Q: The target is a DUF2158 domain-containing protein, possibly just one domain of it: MIKDKEYLATLSQKPTRATDFKVGDKVTFTNDNGVVFTGLKVIGFSTAPFNGRFIHLDTDCYWMPKRPDQLTLEQ

The starting binder is this nanobody: QVQLQESGGGLVQAGGSLRLSCAASGRTDSIFSMAWFRQTPGKEREFVAAINLYYGSTLYADSVKGRLTISRGNAKNTVSLQMNVLKPDDTAVYYCAAGDDYSKTESAYWGQGTQVTVSS

How does it sit on the target?

A: With residues numbered sequentially along each chain, the binder's Ser33, Ala35, Phe37, Ala97, Ala108 and Trp110 gather around target Trp63. CDR3 runs along target Asn31 to Asn33 and reaches Arg53 and Lys66. CDR2 meets target Phe50 and Thr10, while the framework lies against the target's N-terminal stretch. All structures and binding effects here are computed and would need experiments to confirm them.

Q: Binder Phe32, in CDR1, rests against target Arg53. What does Phe32→Leu do?

A: This candidate outperforms the start in silico, and the change is kept. Leu32 lies against target Met64 instead, and binder Asp101 gains a hydrogen bond to target Gln70. A smaller aliphatic side chain may fit better beside the methionine.

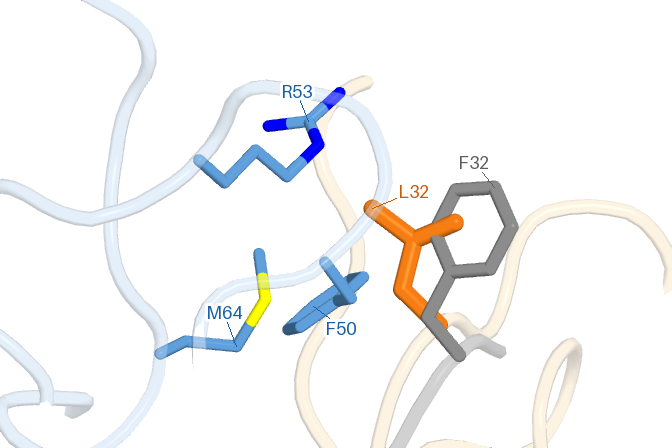
Phe32→Leu near target Phe50, Arg53 and Met64, with the old side chain gray, the new one orange and target residues blue. Each close-up shows one of several predicted models, with close polar atoms joined by dashes; the description keeps to bonds found in a majority of the models.

Q: Ser107 in the binder's CDR3 touches target Asp60. What about Ser107→Ala?

A: The predicted effect is strongly negative against the best design so far. Ala107 has no consistent target contact, and binder Asp101 stops packing against target Asp32. The hydroxyl may suit the nearby acid or help shape the loop.

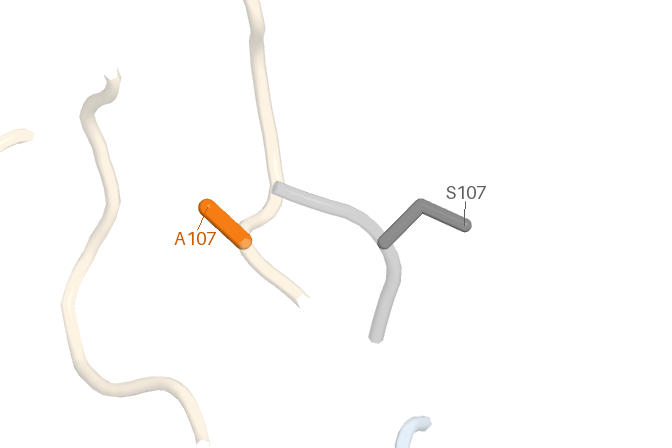
Ser107→Ala, with the old binder overlaid on the new pose and no target residue close enough to draw.

Q: Binder Ala97, at the base of CDR3, sits against target Trp63. How does Ala97→Met fare?

A: It underperforms badly in silico. No reliable binding arrangement emerges, so there are no new contacts to read. Methionine probably takes up room the tryptophan needs.

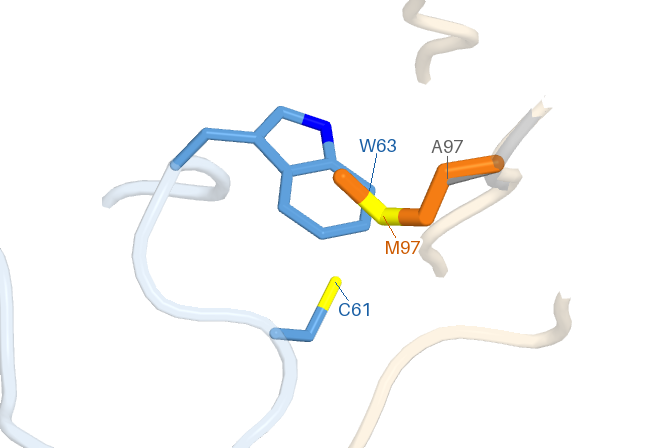
Ala97→Met overlaid on the earlier pose, with target Cys61 and Trp63.

Q: Binder Ala108 in CDR3 makes a backbone hydrogen bond to target Asp60 and touches Cys61 and Trp63. And Ala108→Leu?

A: The predicted effect is large and negative, and the binder's placement becomes uncertain. A backbone hydrogen bond requires close approach, which leucine may obstruct.

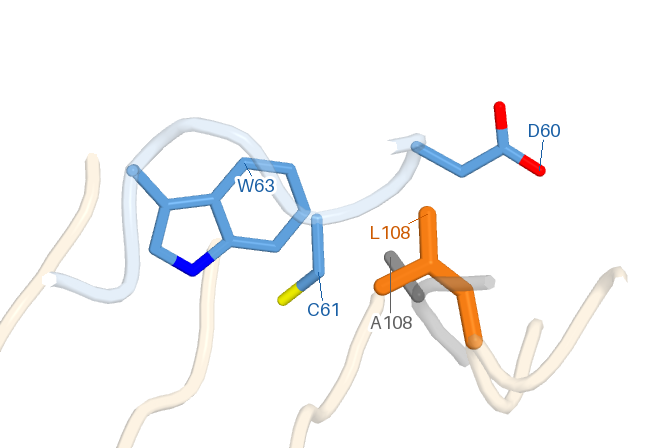
Ala108→Leu beside target Asp60, Cys61 and Trp63.

Q: Asp100 in the binder's CDR3 only grazes target Met64. What happens with Asp100→Val?

A: The candidate underperforms in silico. Valine also just brushes Met64, but neighboring Asp101 loses its backbone hydrogen bond and packing with target Asp32, along with its hydrogen bond to target Gln70. Asp100 may help hold the loop in position.

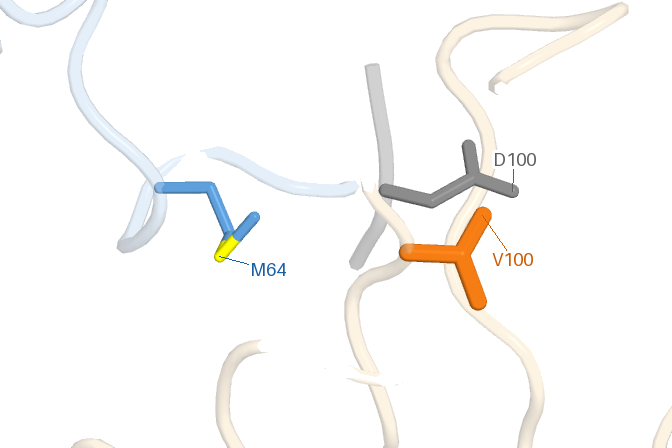
Asp100→Val beside target Met64.

Q: Binder Ala98, also in CDR3, makes faint contact with target Cys61 and Trp63. What does Ala98→Ile give?

A: A strongly negative predicted effect, with no dependable model of the complex. Faint contact need not mean spare room, and branched isoleucine may crowd the base of the loop.

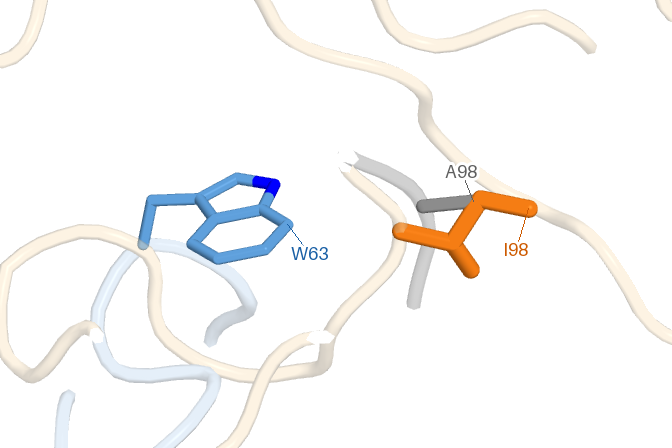
Ala98→Ile overlaid on the earlier pose, with target Trp63.

Q: Glu106 in the binder's CDR3 touches target Phe29, Phe37 and Thr59, forms a salt bridge with Lys66, and shares a backbone hydrogen bond with Cys61. How does Glu106→Leu compare?

A: It outperforms the best design so far in silico and is carried forward with Leu32. Leu106 nestles against target Phe37, Leu40 and Thr59, without the salt bridge or that backbone bond. This patch is largely hydrophobic, so covering it with leucine probably outweighs the lost polar contacts.

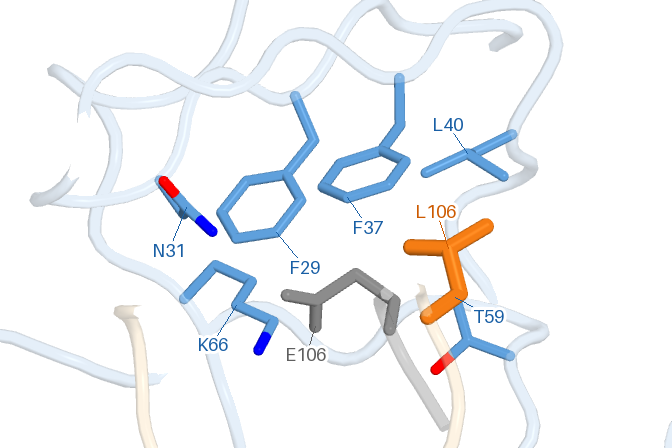
Glu106→Leu among target Phe29, Asn31, Phe37, Leu40, Thr59 and Lys66.

Q: Binder Leu59 in CDR2 leans on Thr10 in a target helix. What about Leu59→Asn?

A: The predicted effect is neutral, so leucine stays. Asn59 only skims target Tyr7 and Thr10, suggesting that the leucine's contact contributes little.

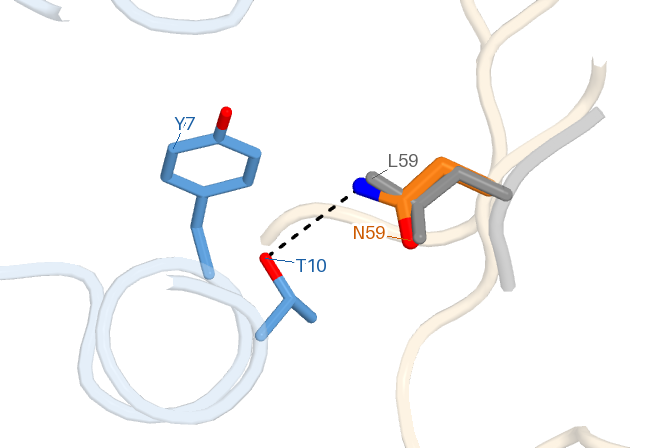
Leu59→Asn near target Tyr7 and Thr10.

Q: Ser103 in the binder's CDR3 has a backbone hydrogen bond to target Asn31. How does Ser103→Glu do?

A: It underperforms by a wide margin in silico. Yet the bond survives, binder Asp101 gains its own backbone hydrogen bond to Asn31, and binder Leu106 reaches target Phe29. These contacts do not explain the result, though extra negative charge near target Asp32 might.

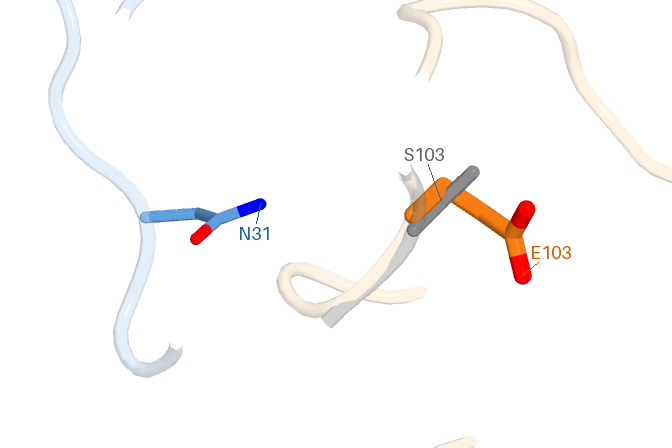
Ser103→Glu beside target Asn31.

Q: Binder Ala35 in CDR1 lies against target Trp63. What follows from Ala35→Thr?

A: The predicted effect is heavily negative, and no trustworthy placement is found. Even threonine's modest branch may be too much beside the tryptophan ring.

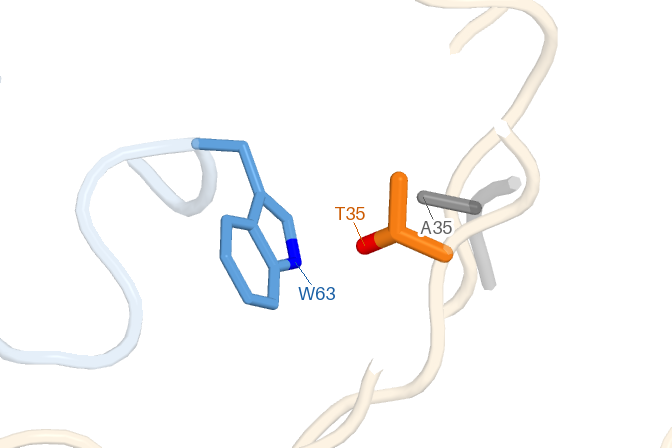
Ala35→Thr beside target Trp63.

Q: Back at binder Ala97, which contacts target Trp63, what does Ala97→Phe do?

A: This candidate greatly underperforms in silico, and how it would dock is unclear. Aromatic rings can stack, but only with enough space, which seems lacking here.

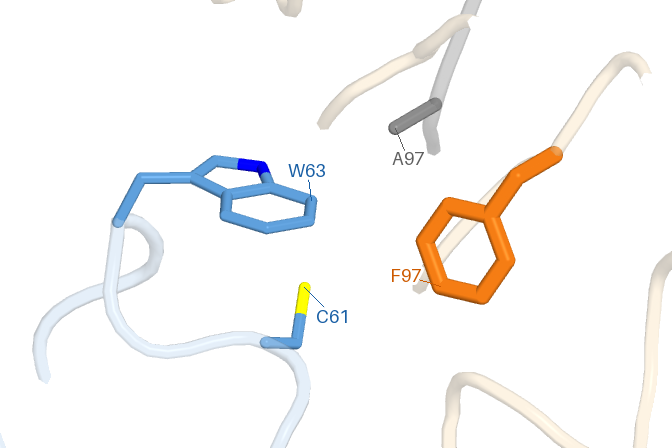
Ala97→Phe with target Cys61 and Trp63.

Q: Binder Leu59 still rests on target Thr10. And Leu59→Thr?

A: The predicted effect is positive, so this change joins Leu32 and Leu106 in the best design so far. Binder Thr59 keeps the contact with Thr10, and binder Ala50 now touches target Trp63. Threonine may let the surfaces settle closer while retaining packing that asparagine mostly loses.

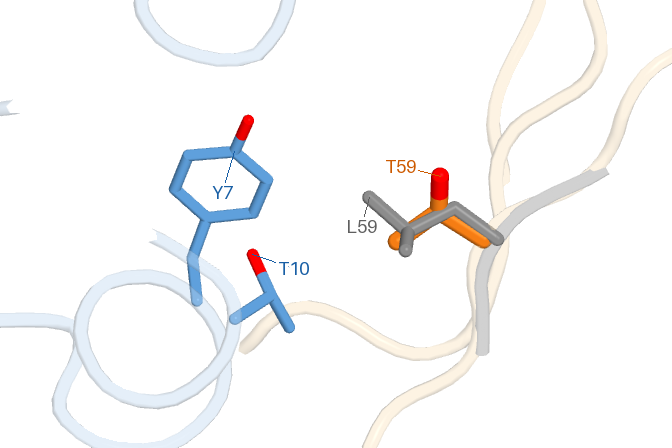
Leu59→Thr near target Tyr7 and Thr10.

Q: What about Ala97→Tyr, again replacing the binder's methyl group against target Trp63?

A: In silico it underperforms severely and yields no convincing arrangement. As with methionine and phenylalanine, size is the likely obstacle.

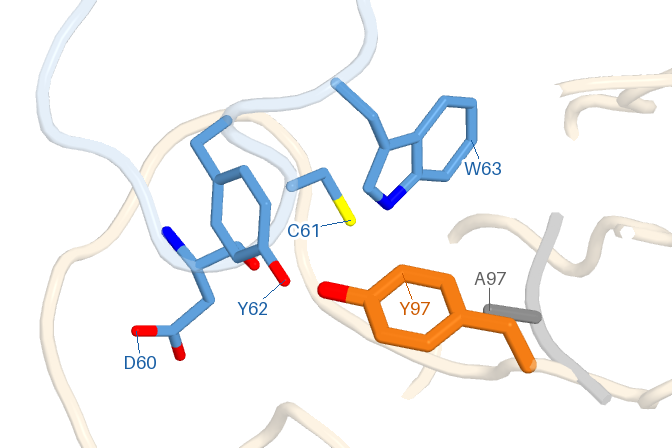
Ala97→Tyr with target Asp60, Cys61, Tyr62 and Trp63.

Q: Binder Ser33 in CDR1 hydrogen-bonds to target Trp63 and touches Met64. How does Ser33→Ala fare?

A: Its predicted effect is negative. Ala33 contacts target Phe50, Trp63 and Met64, and binder Leu32 picks up target Arg53. However, the hydrogen bond disappears, as does binder Ala50's contact with Trp63. The added packing apparently cannot replace a well-placed hydroxyl.

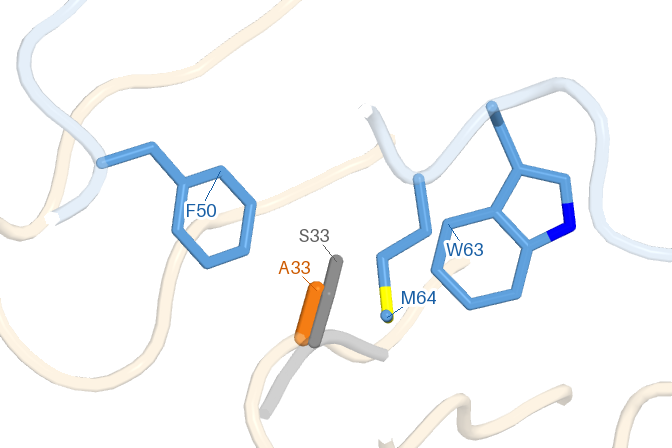
Ser33→Ala among target Phe50, Trp63 and Met64.

Q: Binder Ala35 packs against target Trp63. What does Ala35→Leu bring?

A: The candidate underperforms sharply in silico. Leu35 still touches Trp63, and binder Leu32, Glu44 and Phe47 gain packing with target Arg53, Ile2 and Asp4, respectively. But binder Ser33 loses both its hydrogen bond to Trp63 and its contact with Met64, and binder Phe37 leaves target Tyr62. The extra bulk seems to push the central contacts out of alignment.

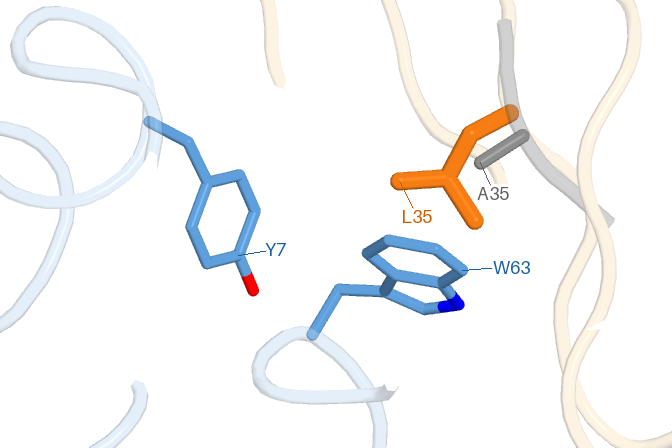
Ala35→Leu with target Tyr7 and Trp63.

Q: And Ala35→Phe, at that same contact with target Trp63?

A: The predicted effect is strongly negative, leaving the binder's orientation unresolved. Together with threonine and leucine, this suggests little room for anything beyond alanine.

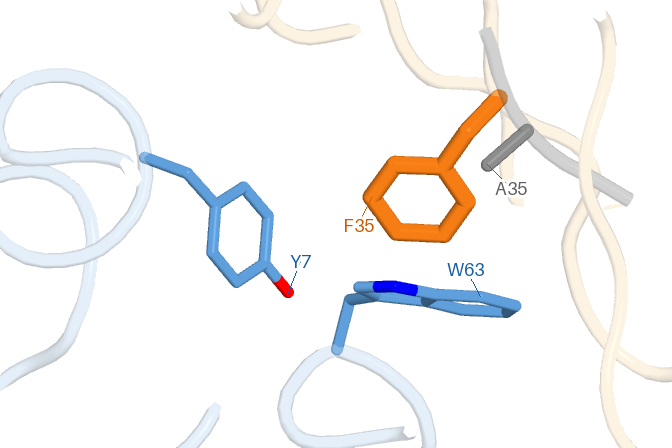
Ala35→Phe with target Tyr7 and Trp63.

Q: In the best design so far, binder Asp100 lightly brushes target Met64 and Lys66. What does Asp100→Val do in this setting?

A: Here it underperforms by a large margin in silico. Val100 grazes only Met64, and the contacts offer little explanation for so big a drop. Removing a negative charge near Lys66 may contribute.

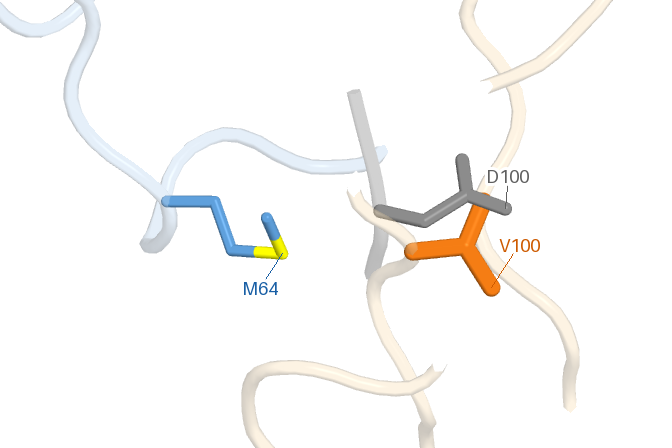
Asp100→Val near target Met64.

Q: Binder Ser103 bonds to target Asn31 through the backbone. How about Ser103→Lys?

A: It performs about level with the best design so far in silico, so serine stays. Lys103 keeps the backbone bond. Since a long side chain is tolerated, glutamate's problem is more likely charge than size.

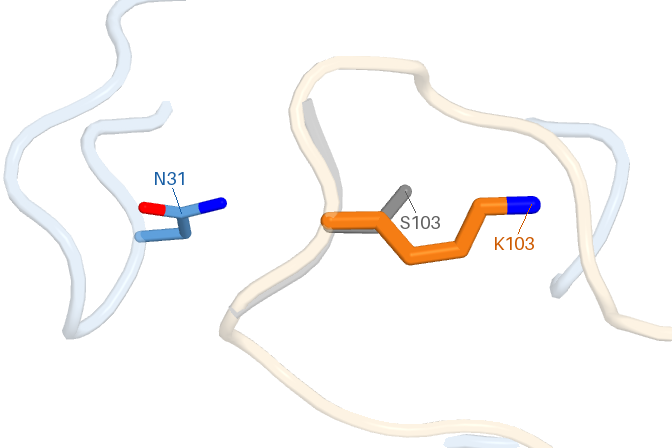
Ser103→Lys beside target Asn31.

Q: What does Asp100→Phe do to the binder, given the aspartate's light touch on target Met64 and Lys66?

A: The predicted effect is large and negative. Phe100 hardly reaches Met64, while binder Asp101 loses its backbone bond and packing with target Asp32 and its hydrogen bond to target Gln70. Like valine, phenylalanine may unsettle the loop while gaining no useful packing.

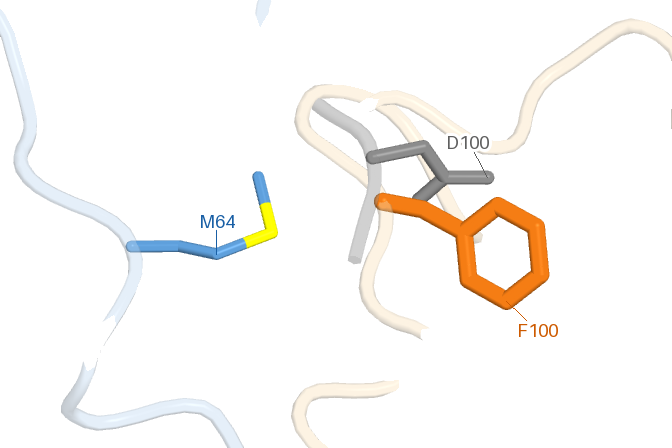
Asp100→Phe beside target Met64.

Q: Which design comes out best overall?

A: The one combining Phe32→Leu, Glu106→Leu and Leu59→Thr. It far outperforms the start in silico, and its interface is predicted with confidence.

Its sequence is: QVQLQESGGGLVQAGGSLRLSCAASGRTDSILSMAWFRQTPGKEREFVAAINLYYGSTTYADSVKGRLTISRGNAKNTVSLQMNVLKPDDTAVYYCAAGDDYSKTLSAYWGQGTQVTVSS

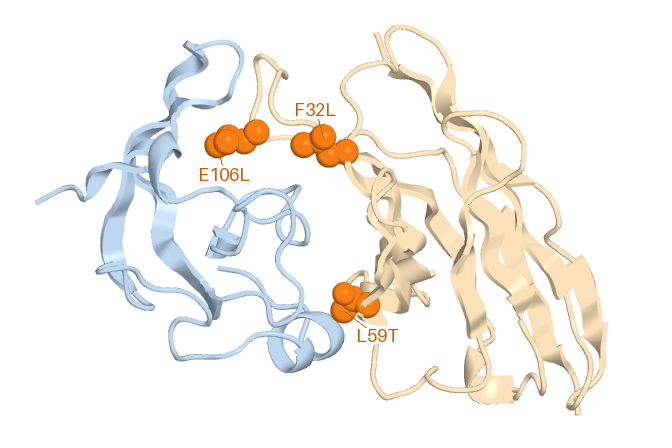
The whole final complex, with the target pale blue, the binder pale orange and side chains that differ from the start as orange spheres.

Q: What does this target want from a binder?

A: The predictions favor a close fit around target Trp63, with small alanines at binder positions 35, 97, 98 and 108 and a hydrogen-bonding serine at 33. Binder Phe37 and Trp110 border this region, meeting target Tyr62 and Asp60, though neither is varied here.

Farther out, they favor leucine at binder position 32 against target Phe50 and Met64, and leucine at 106 against target Phe29, Phe37, Leu40 and Thr59. A compact threonine at binder position 59 suits target Thr10.

CDR3 supplies much of the modelled polar network. Binder Asp101 forms salt bridges with target Arg53 and Lys66 and a hydrogen bond with Gln70, while binder positions 101 to 103 make backbone hydrogen bonds along target Asn31 to Asn33. The predictions favor keeping binder Asp100 and Ser107, which may support that loop, and accept serine or lysine at 103. They disfavor added bulk around target Trp63, removing the binder's hydroxyls at 33 or 107, a hydrophobic residue at 100, and glutamate at 103.